Student: The target is the bacterial toxin YoeB: MARLNITFSPQAFEDYKYFQQNNKKMVKKINELLKSIDRNGALEGIGKPEKLKSNLTGYYSRRINHEHRLVYTVDDNHIKIASCKYHY
The starting binder is a nanobody: QVQLVETGGGLVQPGGSLRLSCTASGFTFGDYIMNWVRQAPGKGLEWLSGISTQGRRTSYADSVKGRFTISRDNAKNTLYLQMNSLQPDDTAVYFCARPGPFEEVYTGRARTYWGQGTQVTVSS

Folding the sequences together gives this model.
């Protein structure tokens, strides 16, 4: 499988930069989750992946920690990251 | 306005096949990942399958994997679900679904849109 590109929503990119400056353990965890999504697909791998329901049908989440979730979807050539701070 | 119209449901015997169609209007169909979901009598919505914007990636719930095939034709603004080896437990109303825009998920204003659904009944 070809490696996926990574696309951040504007807010997700601000959240990622926030973690780079304030909590590098969160950045490390996010990067591990992205590798797992690239290797294993949207629903398998680390971080307790789950499908989201209702108004977020079509999106997935994985745990970054107790407080934060990675919210994403996987399109043809992209992991699209909608949010990586707080949880839904 | 976003519209999704499902067709192709009906009555089939166990082991039979049906092909569902979902015609989309009111948005740029090729910009959206699309999904099929169903609702059996007295139950909640069950996600079945998803397909990427250009159709290069598909995913399936375990309950339908190997029996159902999702596809799309972006030139016709149409999503499809080929259903083979149907069982009585597949009896449900089937909906196609468009997720909320990627950029709006954080705001809490993203909305999934659903069609009216098409009834599939699998019975002897």
């Amino acid at each position: 499988m070809a490696r996926l590109n990574i696309t951040f929503s504007p807010q997700a990119f601000e959240d990622y930069k926030y973690f780079q400056q304030n909590n590098k353990k969160m950045v490390k965890k996010i990067n591990e989750l992205l590798k797992s999504i690239d290797r294993n697909g949207a629903l398998e791998g680390i971080g307790k992946p789950e499908k989201l329901k209702s108004n977020l049908t079509g999106y997935y989440s994985r745990r970054i920690n107790h407080e934060h979730r990675l919210v994403y979807t996987v399109d043809d050539n992209h992991i699209k990251i909608a949010s990586c701070k707080y949880h839904y | 306005q976003v519209q999704l119209v499902e067709t192709g449901g009906g009555l089939v015997q166990p082991g039979g096949s049906l092909r569902l169609s979902c015609t989309a209007s009111g948005f740029t169909f090729g910009d959206y990942i699309m999904n099929w979901v169903r609702q059996a009598p007295g139950k909640g919505l069950e996600w079945l399958s998803g397909i990427s914007t250009q159709g290069r990636r598909t995913s399936y719930a375990d309950s339908v994997k190997g029996r159902f095939t999702i596809s799309r034709d972006n030139a016709k603004n149409t999503l499809y679900l080929q259903m083979n080896s149907l069982q009585p437990d597949d009896t449900a109303v089937y909906f196609c679904a468009r997720p909320g825009p990627f950029e709006e998920v954080y705001t809490g204003r993203a909305r999934t849109y659903w069609g009216q659904g098409t009834q599939v009944t699998v019975s002897s």
Where do they meet?

Tutor: The binder's CDR2 loop gathers around target D75 and D76. CDR3 covers the target loop from S54 to Y59 and strand residues including F8, I81 and A82. Numbering is sequential along each chain. All structures and binding effects here are predictions, not experimental findings.

Student: The first trial is T53V/R56G, in CDR2. Binder T53 hydrogen-bonds to target D75 and D76, and R56 lies against that same D76. How does binding change?

Tutor: It is predicted to erode, so the start stays. No reliable pose emerges, but valine lacks threonine's hydroxyl and glycine may loosen the loop.

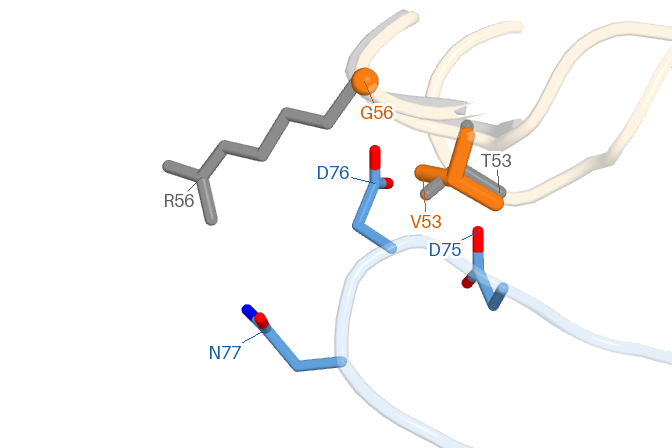
T53V/R56G, with old side chains gray, new ones orange, and target D75, D76 and N77 blue. These views use one predicted model apiece and draw its polar contacts as dashes; a bond that most other predictions lack is treated as absent in the text.

Student: Binder S52, like T53, touches target D75 and hydrogen-bonds to D76. Does S52L/T53Y weaken binding?

Tutor: Yes, greatly, in the prediction. The binder cannot be placed with confidence; perhaps larger side chains cannot fit where two small hydroxyl residues meet the aspartates.

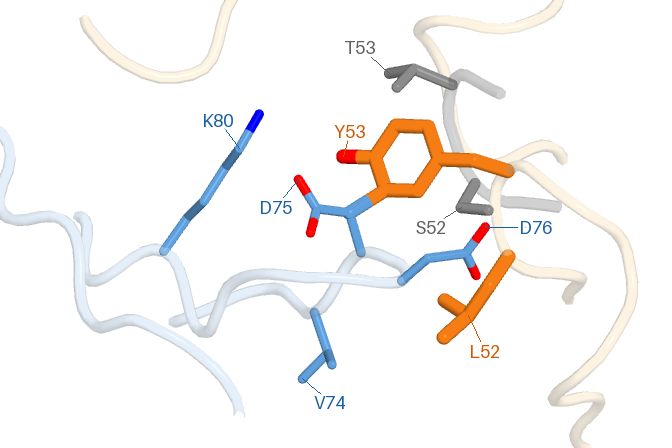
S52L/T53Y beside target V74, D75, D76 and K80.

Student: In CDR3, the G100 backbone hydrogen-bonds to target Y59, and R111 grazes target N55. Would G100P/R111K compromise the hold?

Tutor: Unlikely; the modelled hold tightens, making this the best design so far. Both contacts persist. Binder Y106 shifts from target Q11 to V71 and A82, and framework W47 gains target T57, though some other contacts lapse. Proline may brace the loop, but this trial cannot separate the changes.

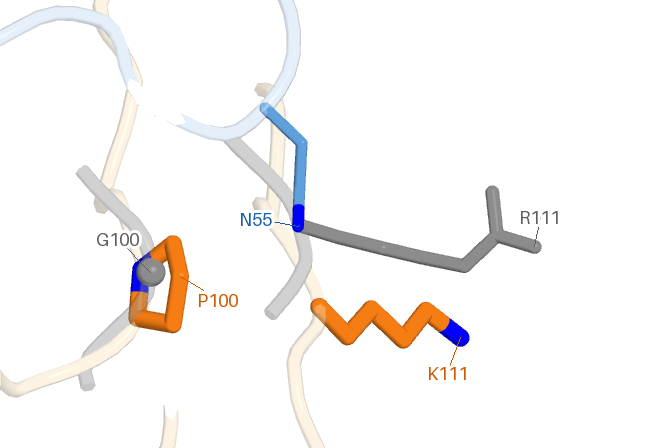
G100P/R111K beside target N55.

Student: Binder R57 touches target V74 and bonds to the D76 backbone. Binder F102 rests on target T7, F8, S9, Y59, K80 and I81. Does adding R57Y/F102H leave binding intact?

Tutor: No, predicted binding suffers. The tyrosine keeps target V74 but trades D76 for A42, while the histidine loses target T7 and F8 and gains A82. A smaller, more polar ring may cover that patch less well.

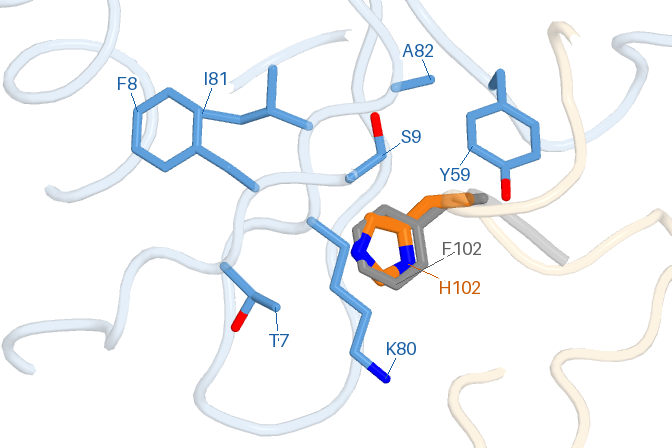
F102H among target T7, F8, S9, Y59, K80, I81 and A82.

Student: T53R/R56S replaces binder residues touching target D75 and D76. True or false: binding differs little from the best design so far.

Tutor: False; computed binding deteriorates. Binder S56 adds a hydrogen bond to target D76. Binder R53 forms a salt bridge with target D75, but loses threonine's side-chain hydrogen bonds and approaches the target's positive K80, which may outweigh the gain.

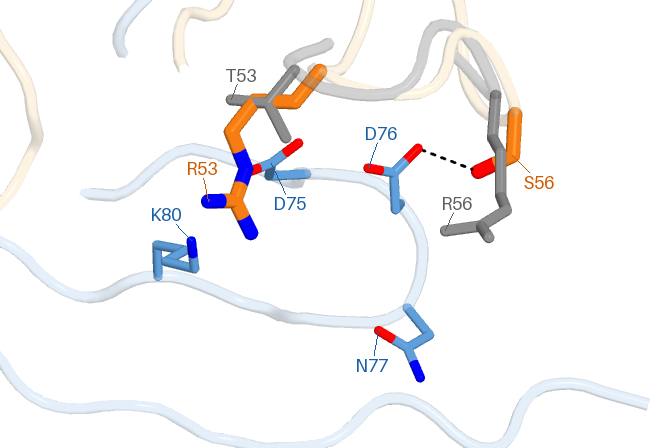
T53R/R56S beside target D75, D76, N77 and K80.

Student: Binder P100 bonds to target Y59 through its backbone. Briefly, what does P100V do?

Tutor: It lowers predicted binding. That bond survives, but binder W47 and Y106 lose the contacts that arrived with G100P/R111K. This suggests proline's ring helps by shaping the loop.

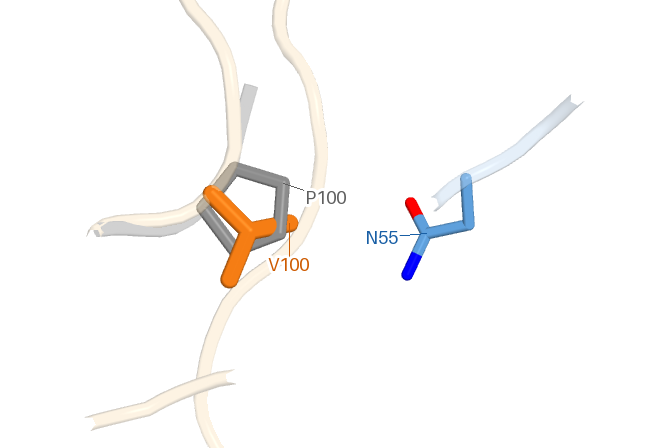
P100V beside target N55.

Student: Does R57L/F102W weaken binding? Binder R57 meets target V74 and D76, and F102 covers the target patch around F8 and I81.

Tutor: Yes, a steep loss is predicted, with no dependable pose. Leucine cannot hydrogen-bond as arginine's side chain does, and tryptophan needs more room; either could contribute.

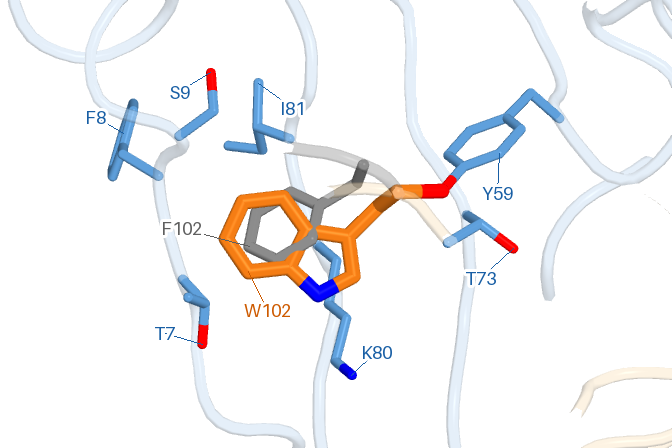
F102W among target T7, F8, S9, Y59, T73, K80 and I81.

Student: I33, in CDR1, only brushes target G58, Y59 and D75, while binder T53 bonds to both aspartates. Would I33Y/T53K compromise the hold?

Tutor: Yes, severely, by the prediction. The pose is uncertain, but two larger residues might crowd target D75, and the threonine hydroxyl is gone again.

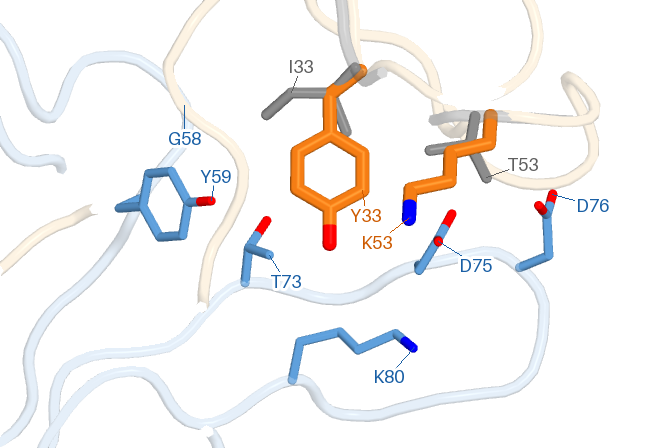
I33Y/T53K near target G58, Y59, T73, D75, D76 and K80.

Student: Binder R56 leans on target D76, and the P100 backbone bonds to target Y59. Does R56S/P100G leave binding intact?

Tutor: No, it impairs modelled binding. Serine adds a hydrogen bond to target D76, but binder Y106 slips back from target V71 and A82 to Q11. Glycine's flexibility is a plausible cause, given that P100V loses the same contacts.

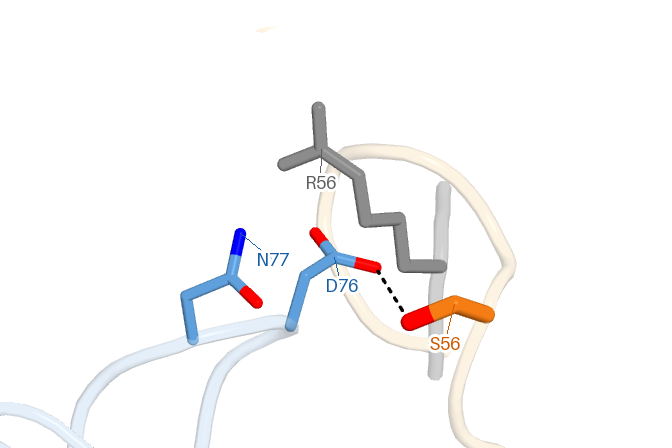
R56S beside target D76 and N77.

Student: True or false: T53H alone, replacing the threonine bonded to target D75 and D76, changes binding very little.

Tutor: False; predicted binding falls sharply. Histidine still touches target D75, but all this position's hydrogen bonds to the target vanish. Threonine's small size and hydroxyl together seem to suit the aspartates.

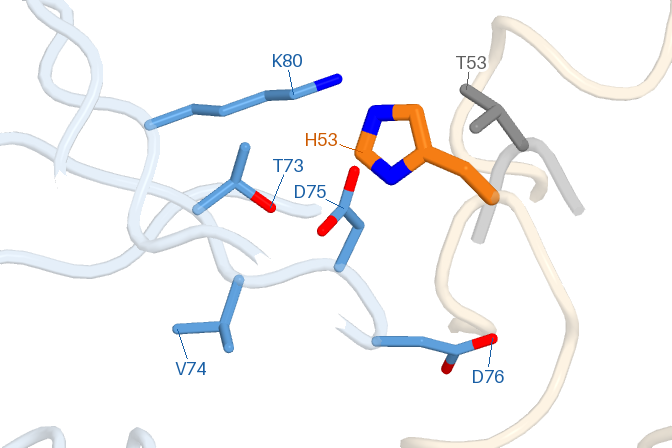
T53H beside target T73, V74, D75, D76 and K80.

Student: Binder G55 in CDR2 skims target D76, and P101 in CDR3 skims target Y59. How does G55Y/P101E affect binding?

Tutor: Predicted binding stays about level, so neither change is kept. Both new residues remain peripheral, and contacts gained and lost elsewhere may cancel out.

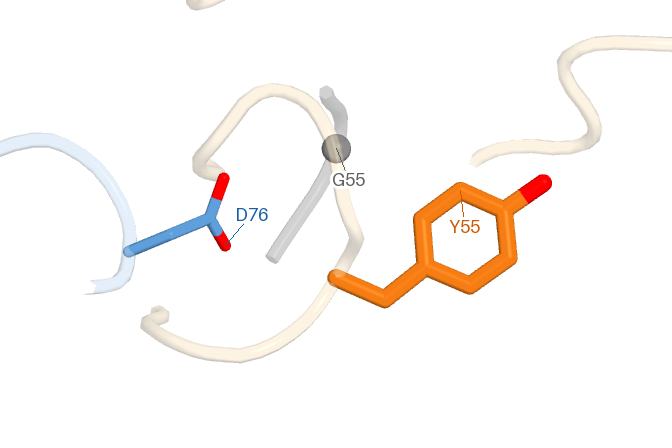
G55Y beside target D76.

Student: Does R57N/P100T weaken binding? The binder's arginine contacts target V74 and D76, and its proline bonds to target Y59.

Tutor: Yes, by a large computed margin. Asparagine touches target D76 but loses the hydrogen bond and V74, possibly for lack of reach. Threonine keeps the backbone bond to target Y59 but probably braces the loop less well.

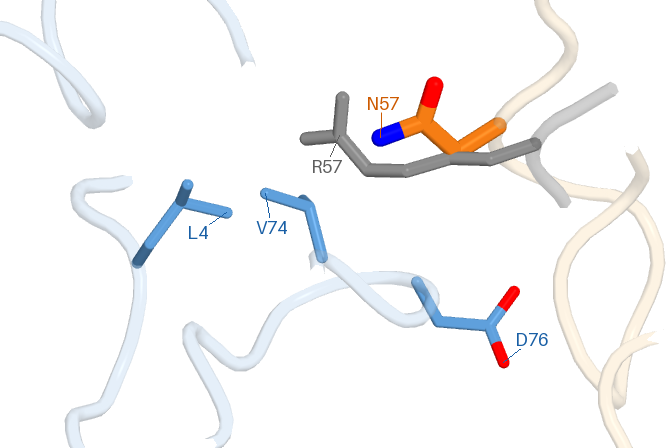
R57N near target L4, V74 and D76.

Student: Would P101A, at that light contact with target Y59, compromise the hold?

Tutor: Unlikely; the hold is expected to tighten, and this becomes the best design so far. Alanine itself hardly meets the target. However, binder P99 now rests on target T57 and G58, and P100 on target Y59, while binder W47 and F102 shed some contacts. Removing the third consecutive proline may let its neighbors settle, though the contacts don't explain why G55Y/P101E brings no similar gain.

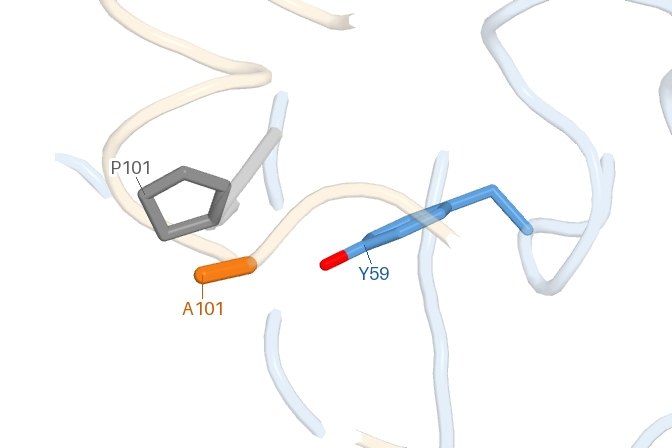
P101A beside target Y59.

Student: In this design, binder I33 touches target D75, and R56 has a salt bridge to target D76. Does I33L/R56S leave binding intact?

Tutor: Yes, and predicted binding improves, so both changes carry forward. Leucine reaches target T73 as well as D75, and serine replaces the salt bridge with a hydrogen bond. Leucine's shape may fit better, but neither change is tested alone. R56S also appears in two losing pairs, so its partner or background seems to matter.

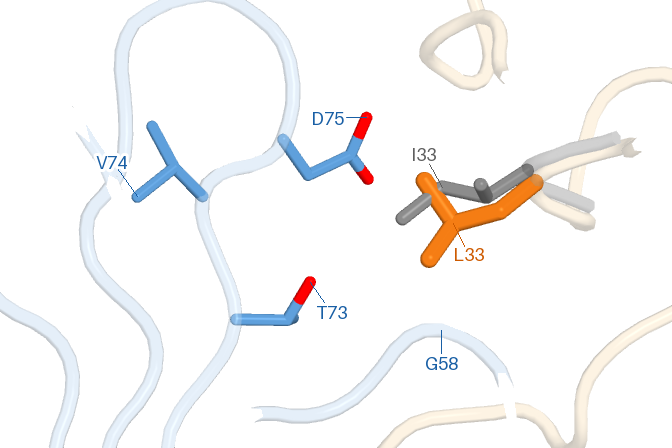
I33L beside target G58, T73, V74 and D75.

Student: Binder S52 sits against target D75 and D76, hydrogen-bonding to the latter. True or false: S52H makes little difference.

Tutor: False; modelled binding deteriorates badly. There is no trustworthy pose, but as with leucine here, the side chain is probably too big.

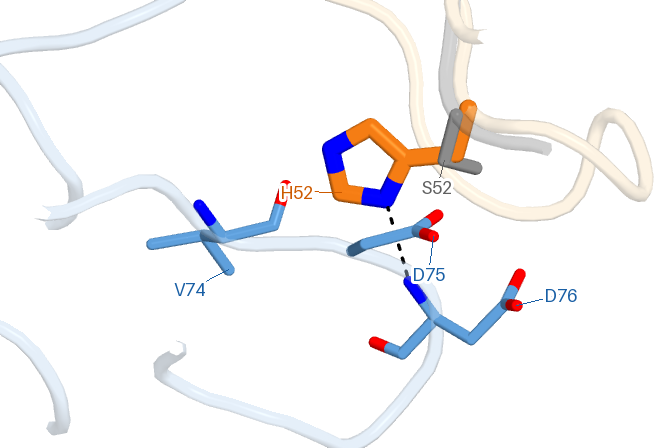
S52H beside target V74, D75 and D76.

Student: Binder S56 bonds to target D76, and F102 now covers target F8, S9, K80, I81 and A82. What does S56H/F102W do to binding?

Tutor: It erodes it in the prediction. Yet histidine keeps the bonds to target D76, and tryptophan adds target T7 and a hydrogen bond to the I81 backbone. The contacts don't account for this loss.

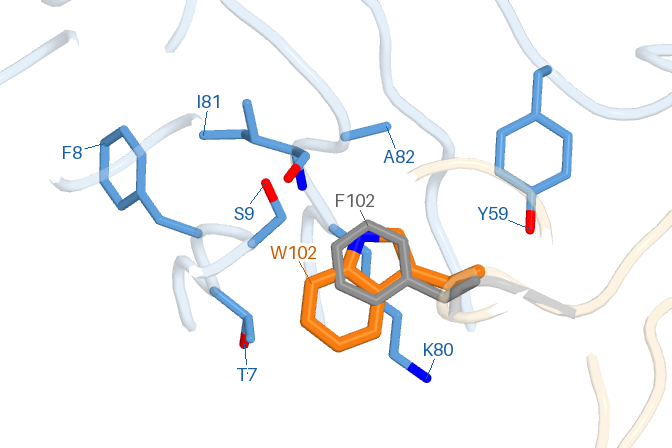
F102W among target T7, F8, S9, Y59, K80, I81 and A82.

Student: Binder R57 now rests on target V74, and P100 on target N55 and Y59. Does R57Y/P100M weaken binding?

Tutor: Yes, the predicted loss is large, and no pose is convincing. Giving up proline's rigidity and arginine's flexible reach could both contribute.

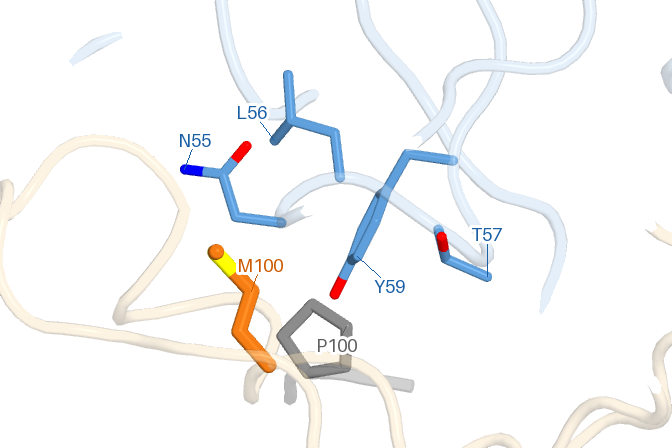
P100M beside target N55, L56, T57 and Y59.

Student: T112, in CDR3, bonds to the backbone of target S54 and N55 and touches T57. Binder T53 still bonds to the aspartates. Would T53K/T112Y compromise the hold?

Tutor: Yes, a far weaker hold is expected. The placement is unreliable, but each change swaps a compact hydrogen-bonding residue for a long one, which could disturb both loops.

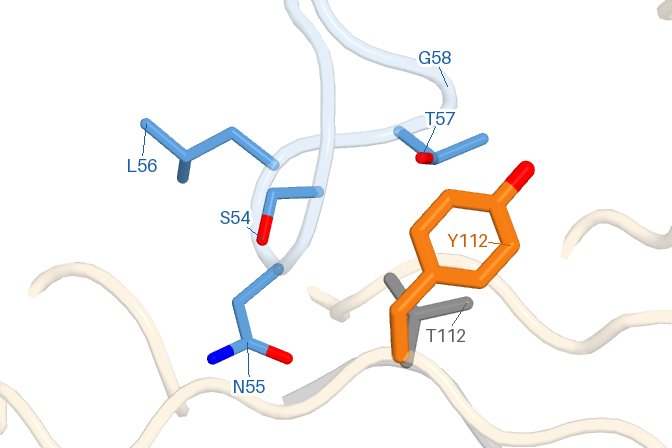
T112Y, laid onto the earlier design's pose, beside target S54, N55, L56, T57 and G58.

Student: Which design is best overall?

Tutor: The one carrying I33L/R56S/G100P/P101A/R111K. It is predicted to bind far better than the start, with a confidently modelled interface.
Its sequence is: QVQLVETGGGLVQPGGSLRLSCTASGFTFGDYLMNWVRQAPGKGLEWLSGISTQGSRTSYADSVKGRFTISRDNAKNTLYLQMNSLQPDDTAVYFCARPPAFEEVYTGRAKTYWGQGTQVTVSS

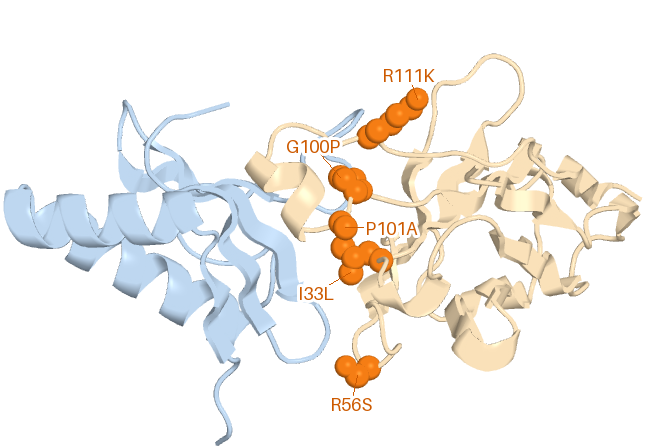
The whole final complex, with the target pale blue, the binder pale orange and side chains that differ from the start as orange spheres.

Student: So what does this target want from a binder?

Tutor: In CDR2, the predictions favor small hydroxyl residues, S52, T53 and S56, hydrogen-bonding around target D75 and D76. Beside them, binder L33 lies on target T73 and D75, and the long R57 side chain on target V74.

In CDR3, they favor a rigid P100 followed by a small A101, phenylalanine at 102 over target F8, I81 and A82, and T112 bonding to the backbone of target S54 and N55. Support is less direct for binder positions 33, 56, 57, 102, 111 and 112, which change only in pairs.

They argue against bulk at binder 52 or 53, replacing P100, and assuming that an acidic patch calls for positive charge. Every pair replacing R57 or F102 also fares worse, even when it adds contacts.